# Mutating an antibody Fv against a sulfurtransferase

The target is a sulfurtransferase from Deltaproteobacteria bacterium RIFOXYD12_FULL_57_12: MNEWLELAGKRYELNCKGYLIDMSLWDEPLLSWFATQEQIQITSDHRQVIDFLRNYFSEKKGHPVVRMISTAMHEILGPDKGSVKYFHILFPGGIHQAFKVAGLPMQHSCC

The starting Fv: VH: EVQLVESGGGLVQPGGSLRLSCATSGYTSRFGIDHWVRQAPGKGLEWVASILPYKGTSNYNQRFKGRFTISLDKSKRTAYLQMNSLRAEDTAVYYCASNKGFGTSYWGQGTLVTVSS VL: DIQMTQSPSSLSASVGDRVTITCRASQSVSNYGINLVHWYQQKPGKAPKVLISYGNRLQSGVPSRFSGSGSGTDFTLTISSLQPEDFATYYCQHNFGNAWTFGQGTKVEIK

Co-folded model of the target and the binder:
Amino acid sequence: MNEWLELAGKRYELNCKGYLIDMSLWDEPLLSWFATQEQIQITSDHRQVIDFLRNYFSEKKGHPVVRMISTAMHEILGPDKGSVKYFHILFPGGIHQAFKVAGLPMQHSCC
Amino acid sequence: EVQLVESGGGLVQPGGSLRLSCATSGYTSRFGIDHWVRQAPGKGLEWVASILPYKGTSNYNQRFKGRFTISLDKSKRTAYLQMNSLRAEDTAVYYCASNKGFGTSYWGQGTLVTVSS
Amino acid sequence: DIQMTQSPSSLSASVGDRVTITCRASQSVSNYGINLVHWYQQKPGKAPKVLISYGNRLQSGVPSRFSGSGSGTDFTLTISSLQPEDFATYYCQHNFGNAWTFGQGTKVEIK
């Protein structure tokens, strides 16, 4: 069910839905590969949301809901970019797309 | 080991059509990306199109949009390139390539398409 | 569209020489530390082979005499001590914006 992905000599284990198993392996080549798979172009706004997601999970051991993300975006990116609408501009596939790209574990790791 | 094998090349007259196939064998990731890349005699590499098997999304070099269509049959593990309205300048070796299996790029050996009257 | 221009178009060198090939993108192909540029080697009658990913990451099985550097618009492939098997054509390629655009190639010939 799990699959191995190799990028530039480094191996990554992904679950059946394409989520990274070991968050600590997440790096720039993997981020770029996820972005290609999801057909999004990474910007500084994406990176800041991703950093928030990764820090949140590391501290809380759980996934934020979209309202928490948009609130953080308001603080980090400013009022004009602090909305669920802008979140979906950054991540058209929604919250689960953002979790995957950020290298977070699958919310319900059942394949 | 992942192997890519192109087929379907040959001689075709200007204005004609041709469908190329790229069969994949060996372990493959469903999260890979399939590409077609061509090389005219004595010339450099030119990207034609890509398809993402998981999402089904296709991207094209704008030079070929409208004339060439990439597609994938997941059950046969085969990517296709449909080429229509062929011109002499489309004469090239056509490679399929993929980031499958362990994520490294894989290339076939190419299939020659010759467009000549 | 982002074009890739290689320099030189061809060069002659002897075994043991240091060889440098440059690639210039018409716009930045770097996203916040992610260089979306890759280098390939192609020998006559053969399919291309990837040497360097993400600007500087050496692919498995590629000799350490190959290295890549650069960011933004300017990228360099270096062969520190040219070997007989290195006479080939080299291509840079970017995958920025979901395109897969190649440079025109650099032919490395025996002097």

The site spans a strand from target E3 to L7, the loop residues A8 and G9, a helical stretch from E28 to E38, and neighbors such as C16, Q39 and I42. Binder residues carry a VH or VL label, and unlabelled residues are the target's. Numbering is sequential along each chain. All structures and outcomes here are predictions from a modelled interface, not measurements. The starting design is the current lead until a variant outranks it.

## VH L52Y/T57L/T104G

Q: VH L52 rests against Q37 and Q39, VH T57 also meets Q39, and VH T104 grazes E6. What follows from enlarging the first two and removing the third side chain?

A: The variant ranks far lower, with no reliable pose. Crowding around Q39 is possible, but there are no contacts to confirm it.

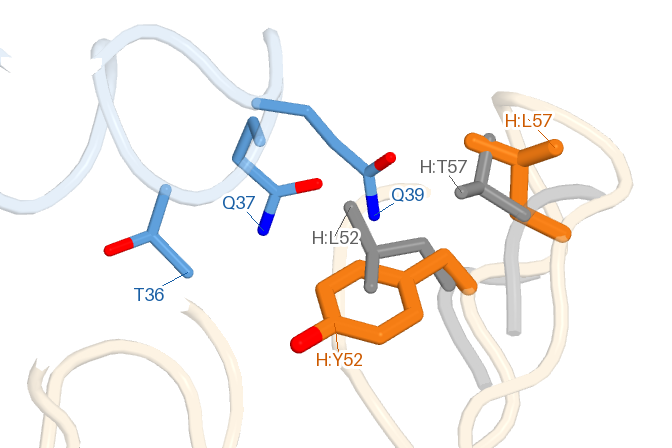
VH L52Y/T57L near T36, Q37 and Q39, with old side chains gray, new ones orange and target residues blue. Here and below, any dashes link polar atoms that lie close in one sampled model; the text follows the consensus of the predictions, so the two can differ.

## VH I33K/G103N

Q: VH I33 lies against T36, while VH G103 brushes E6 and L7. How do lysine and asparagine fare?

A: They are predicted to be very harmful, and the binder's placement becomes uncertain. Lysine may bury an unpaired charge, or CDR-H3 may need the backbone freedom of glycine.

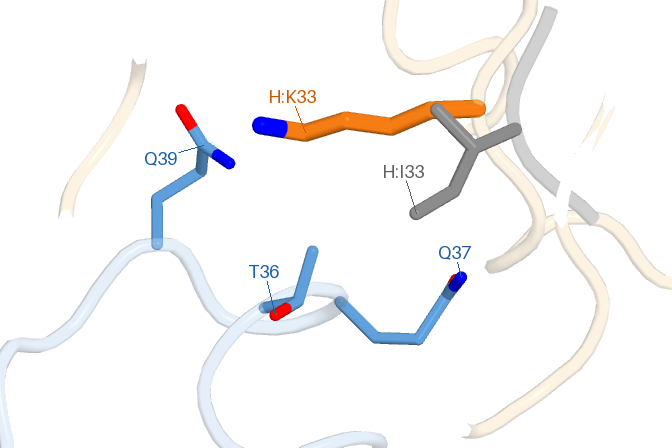
VH I33K overlaid on the earlier pose, with T36, Q37 and Q39.

## VH I33T / VL S30T

Q: VH I33 contacts T36, and VL S30 has no lasting target contact. What does threonine do at both?

A: Predicted affinity is much lower, and no clear pose emerges. Threonine keeps isoleucine's branching but is smaller and more polar, so lost nonpolar packing is plausible, though the VL mutation may contribute.

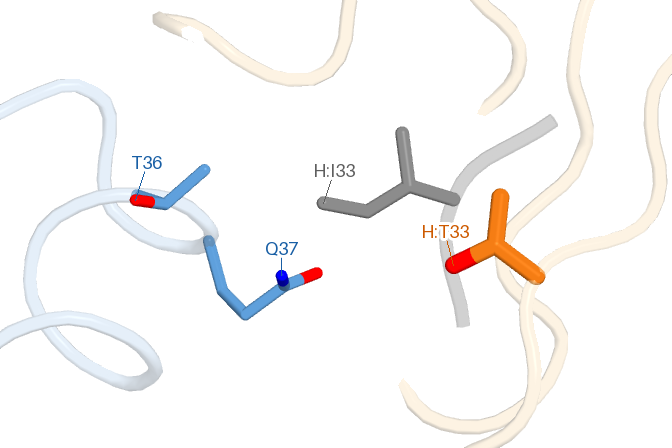
VH I33T beside T36 and Q37.

## VH L52Y/G103N

Q: VH L52 sits on Q37 and Q39, and VH G103 skims E6 and L7. What happens when both grow?

A: The modelled interface deteriorates sharply, leaving no dependable geometry. Both mutations have now appeared in two losing combinations, which suggests limited room without isolating either.

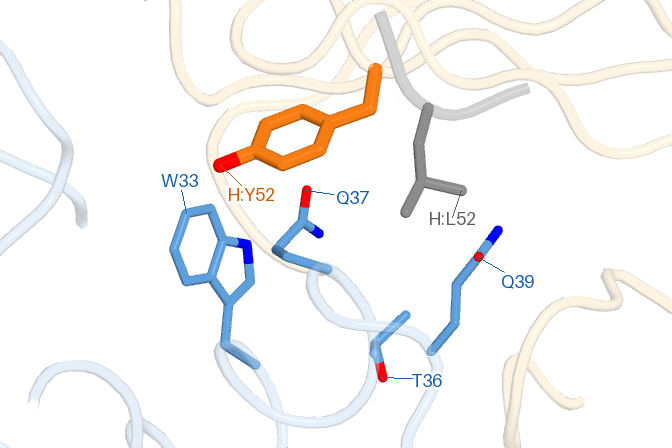
VH L52Y with W33, T36, Q37 and Q39.

## VH Y54R / VL Y32F/L36F

Q: VH Y54 grazes target K17 and K100, and VL L36 grazes S32. VL Y32 leans on S44 and R47, and its backbone hydrogen bonds to R47. How do an arginine and two phenylalanines compare?

A: They rank far lower, with the pose unresolved. Arginine near two target lysines could be repelled. Removing the VL Y32 hydroxyl need not break a bond made by the backbone.

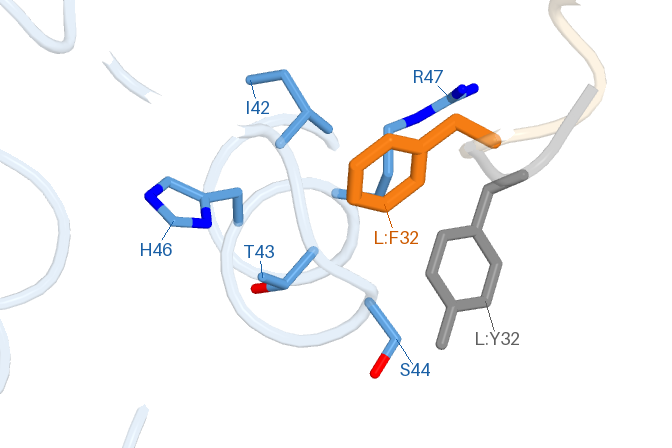
VL Y32F overlaid on the earlier pose, near I42, S44 and R47.

## VL Y32M/I34P

Q: VL Y32 meets S44 and R47, while VL I34 covers E28 and L31. Do methionine and proline suit CDR-L1?

A: The pair is expected to hurt, and its contacts cannot be assigned. Proline restricts the backbone and may reshape a loop that also loses an aromatic face.

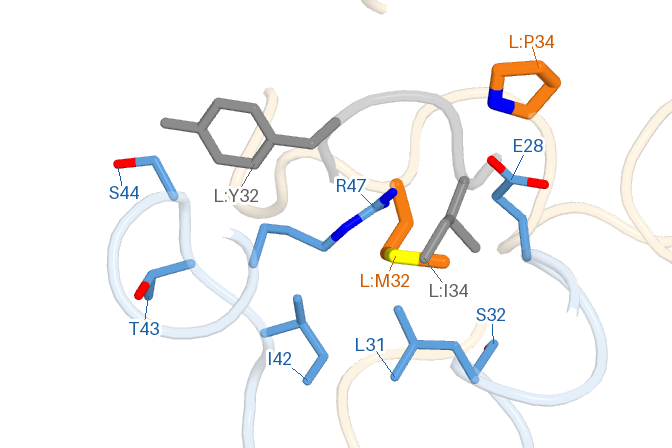
VL Y32M/I34P overlaid on the earlier pose, with E28, L31, S44 and R47.

## VH N59G / VL Y54R

Q: VH N59 hydrogen bonds to Q39, and VL Y54 lies across P29 and S32. What do glycine and arginine bring?

A: Predicted affinity is far lower, without a trustworthy pose. Glycine has no side chain to bond with, and arginine may replace a ring against proline poorly.

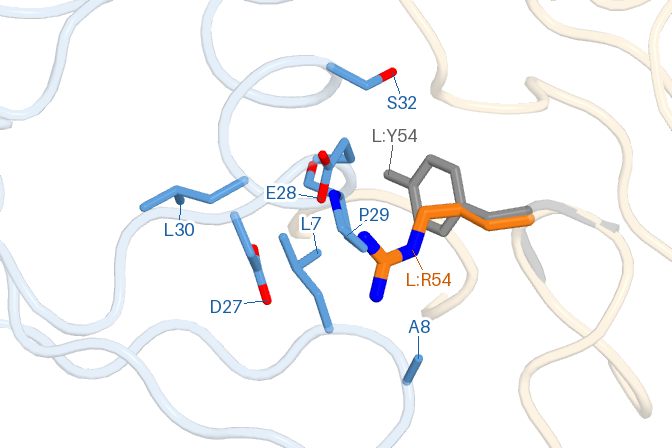
VL Y54R overlaid on the earlier pose, near D27, P29 and S32.

## VH L52A/F102W / VL N98V

Q: VH L52 contacts Q37 and Q39, VH F102 contacts W4, and VL N98 hydrogen bonds to Q39. What if the first shrinks, the second grows and the third turns nonpolar?

A: The combination is predicted to be very harmful. With no settled pose, lost packing, an oversized ring and a missing hydrogen bond all remain candidates.

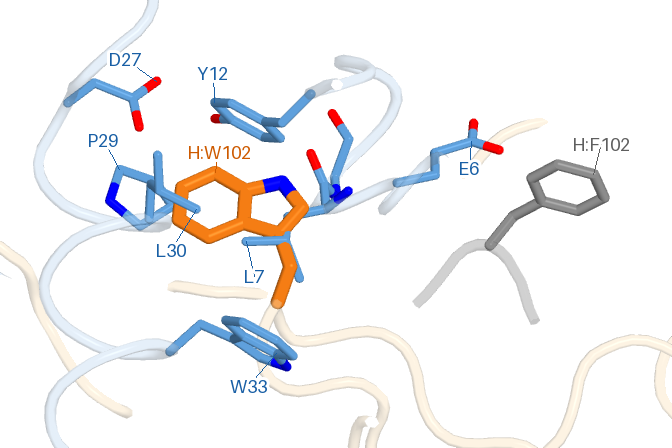
VH F102W overlaid on the earlier pose, with L7, P29 and W33.

## VH I33L/T57I

Q: VH I33 touches T36, and VH T57 touches Q39. How do these modest changes in shape and polarity rank?

A: The variant ranks lower, and its placement is unclear. Leucine preserves hydrophobicity, so branching may matter at VH 33, or Q39 may prefer a polar neighbor at VH 57.

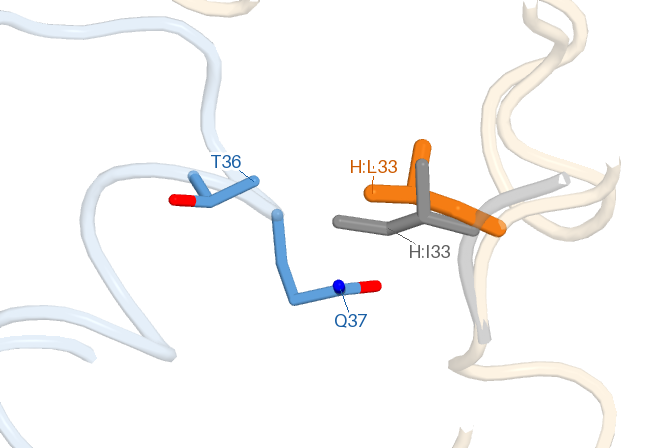
VH I33L beside T36 and Q37.

## VH F102D / VL Y54A

Q: VH F102 rests on W4, and VL Y54 on P29 and S32. What comes of exchanging these rings for aspartate and alanine?

A: The modelled interface deteriorates greatly, and no pose is convincing. Losing two broad packing surfaces is a likely cause, perhaps compounded by adding negative charge near E6.

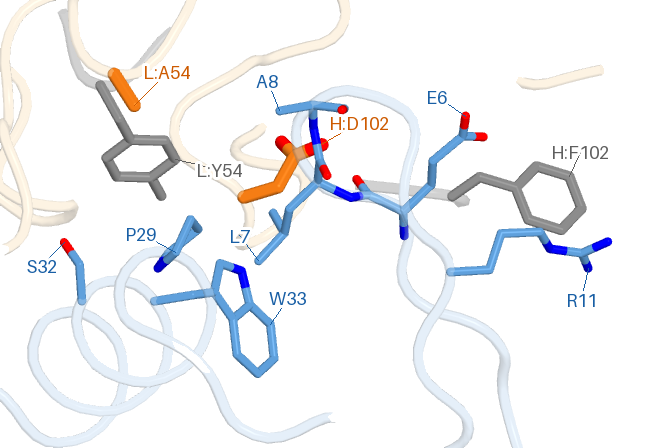
VH F102D / VL Y54A overlaid on the earlier pose, with E6, L7, P29 and S32.

## VL N31Y/Q59M

Q: VL N31 sits against I42 and hydrogen bonds to its backbone, while VL Q59 just reaches A8. What do less polar replacements do?

A: They are expected to hurt. The new contacts are unknown, but tyrosine probably cannot reproduce the short reach of asparagine to that backbone.

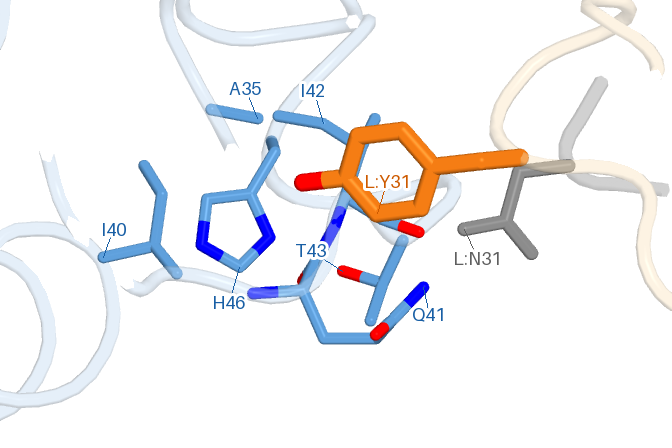
VL N31Y overlaid on the earlier pose, near Q41, I42 and T43.

## VH Y54E/F102Q / VL Y54L

Q: VH Y54 brushes target K17 and K100, VH F102 meets W4, and VL Y54 meets P29 and S32. What is the effect of replacing all three rings?

A: Predicted affinity is lower, with no firm pose. Glutamate could complement the lysines, but any such gain may be outweighed by lost aromatic packing.

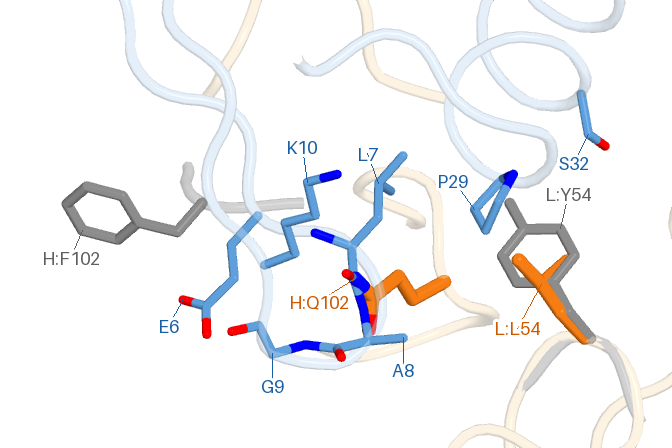
VH F102Q / VL Y54L overlaid on the earlier pose, with L7, A8, P29 and S32.

## VL R57Y/F96P

Q: VL R57 contacts A8 and P29 and forms a salt bridge with D27. VL F96 lies on Q41. How do tyrosine and proline fare?

A: The variant ranks far higher and becomes the current lead, carrying both mutations forward. VL Y57 lies along A8 and G9 and hydrogen bonds to the A8 backbone, while VL P96 only grazes T36.

The pose also shifts. VH Y54 now fits against Q37 and E38 and hydrogen bonds to E38. In exchange, VH N59 loses its bond to Q39, VL Y32 leaves S44, and VL I34 leaves E28. Small residues such as A8 and G9 leave backbone accessible, which plausibly suits a flat ring with a hydroxyl. Proline may assist the shift by reshaping CDR-L3, so the credit belongs to the pair.

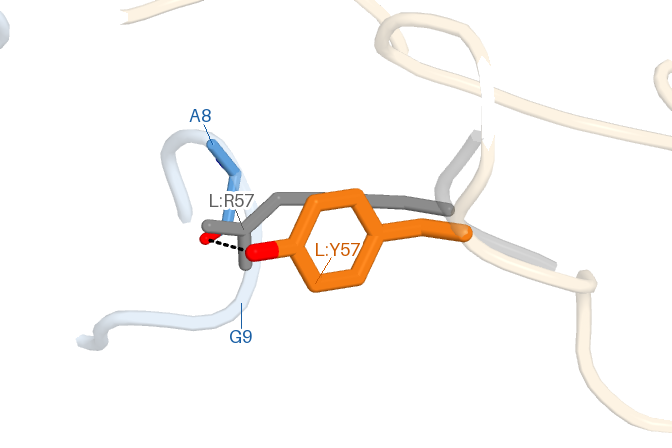
VL R57Y with A8 and G9, the old binder overlaid on the new pose.

## VH F102V / VL Y32H/Y54A

Q: In the current lead, VH F102 nestles against L7, S32 and W33. VL Y32 meets E28 and S32, and VL Y54 meets L7 and A8. What if all three shrink?

A: This is predicted to be very harmful, and the pose becomes indeterminate. Smaller side chains probably leave gaps against both strand and helix.

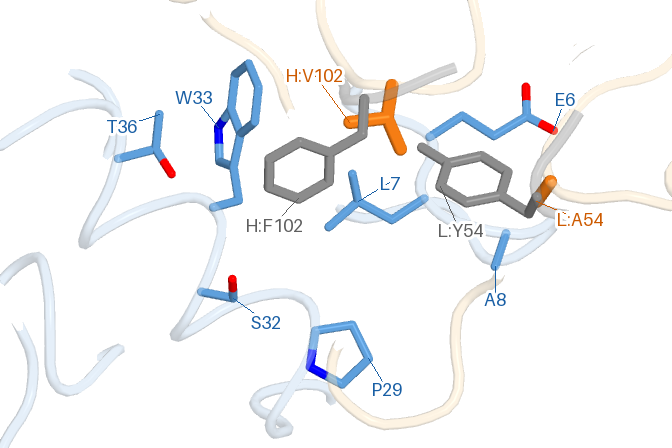
VH F102V / VL Y54A with L7, A8, S32 and W33.

## VH F102I / VL Y32R

Q: VH F102 spans L7, S32 and W33, and VL Y32 touches E28 and S32. How do isoleucine and arginine compare?

A: Predicted affinity is much lower. VH I102 retains only a faint touch on L7. VL R32 contacts E28 and R47, putting two positive charges close together. VH R30 gains packing against E3, but VH K55 loses its packing with Q39, VL I34 leaves A8, and VL Y57 loses its bond to the A8 backbone. Poorer filling and charge repulsion may both contribute.

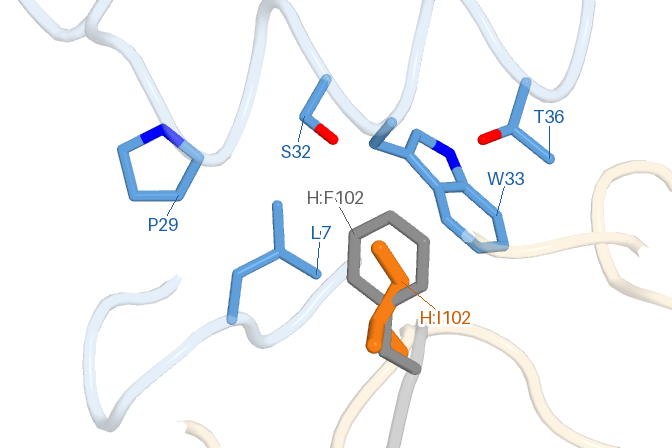
VH F102I with L7, S32 and W33.

## VH K100F / VL Y54K/Y57N

Q: VH K100 hydrogen bonds to the W4 backbone and touches L5. VL Y54 covers L7 and A8, while VL Y57 covers A8 and G9 and bonds to the A8 backbone. What results from adding a ring in VH and removing two in VL?

A: The variant ranks far lower and cannot be placed reliably. Stripping both tyrosines from around A8 is a plausible cause, and the effect of VH K100F cannot be separated out.

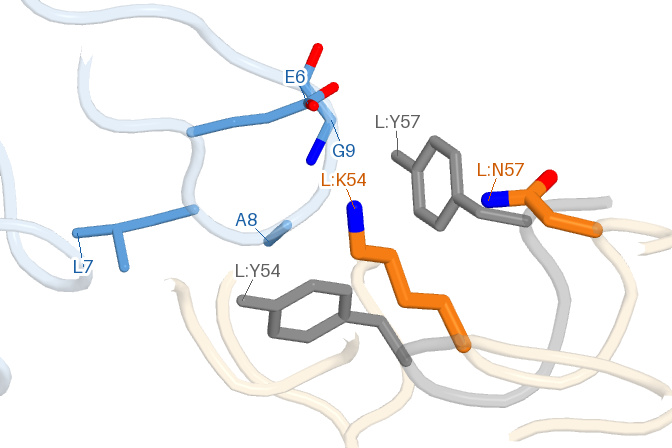
VL Y54K/Y57N near L7, A8 and G9.

## VH G32S / VL Y32F/I34L

Q: VH G32 grazes Q37, VL Y32 meets E28 and S32, and VL I34 meets A8 and P29. What do these conservative mutations do?

A: The modelled interface improves, and all three pass into the current lead. VL F32 reaches L31 and I42 as well as E28 and S32. VL L34 keeps only P29, and VH S32 makes no stable contact. Elsewhere, VH F31 gains packing with W33 and Q37, and VH F102 with T36.

Dropping the hydroxyl may let VL F32 settle against nonpolar L31 and I42. The same mutation was in an earlier losing variant, so its companions or the pose probably matter.

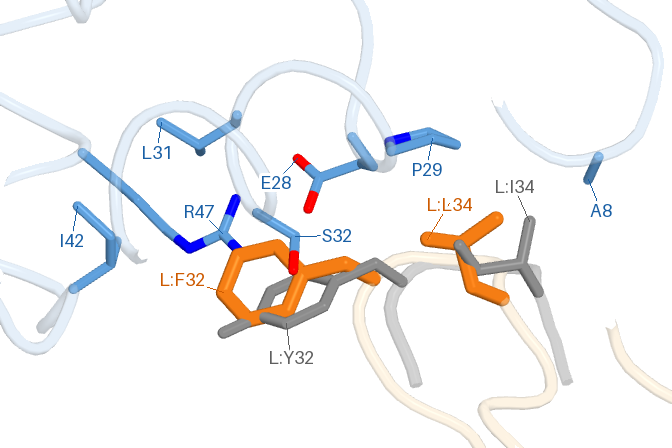
VL Y32F/I34L with E28, P29, L31, S32 and I42.

## VH K100L / VL L36F

Q: VH K100 hydrogen bonds to the W4 backbone, and VL L36 has no persistent contact. How do leucine and phenylalanine rank?

A: They rank higher, and both are kept. VH L100 trades the hydrogen bond for packing against L5 and W33. VL F36 just brushes S32, and VH F102 loses T36. Leucine probably suits the two hydrophobic residues better than lysine does, though VL F36 could help indirectly.

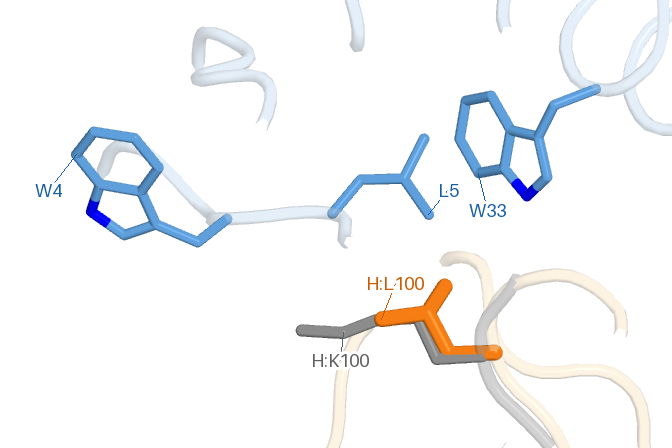
VH K100L with W4, L5 and W33.

## The final design

The best design carries VH G32S/K100L and VL Y32F/I34L/L36F/R57Y/F96P. It ranks far higher than the start, and its interface is predicted with confidence.

Its sequence: VH: EVQLVESGGGLVQPGGSLRLSCATSGYTSRFSIDHWVRQAPGKGLEWVASILPYKGTSNYNQRFKGRFTISLDKSKRTAYLQMNSLRAEDTAVYYCASNLGFGTSYWGQGTLVTVSS VL: DIQMTQSPSSLSASVGDRVTITCRASQSVSNFGLNFVHWYQQKPGKAPKVLISYGNYLQSGVPSRFSGSGSGTDFTLTISSLQPEDFATYYCQHNPGNAWTFGQGTKVEIK

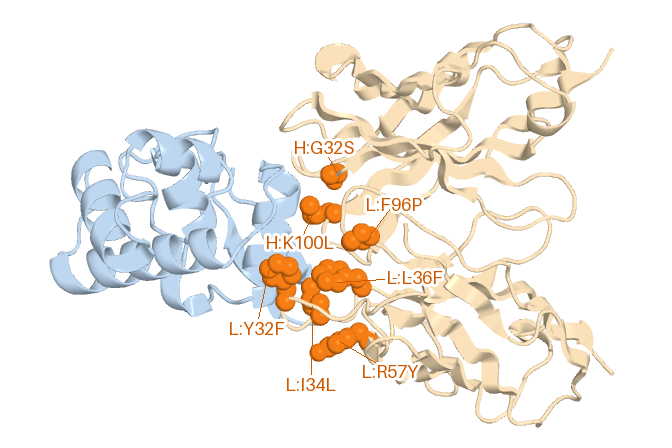
The whole final complex, with the target pale blue, the binder pale orange and side chains that differ from the start as orange spheres.

## What this target wants from a binder

The predictions favor aromatic and hydrophobic side chains across the strand and helix. VH F102 bridges L7, S32 and W33, VH L100 meets L5 and W33, and VH F31 covers E3, G18, W33 and Q37. A nonpolar ring at VL 32 suits L31 and I42, with an aliphatic residue at VL 34 against P29. Tyrosines at VL 54 and VL 57 cover L7 through G9, the latter bonding to the A8 backbone.

Around this core, the favored design supplies polar partners. VH R30 and VH K55 form salt bridges with E3 and E38, respectively. Hydrogen bonds link VH S29 to E3, VH T57 to Q39, and VH Y54 to target E38 and K100.

The predictions argue against replacing VH F102, VL Y54, VH I33 or VH L52, since every variant that does so ranks lower, even with similar chemistry. They also disfavor positive charge beside R47. Because every variant combines mutations, these preferences are inferences and not isolated effects.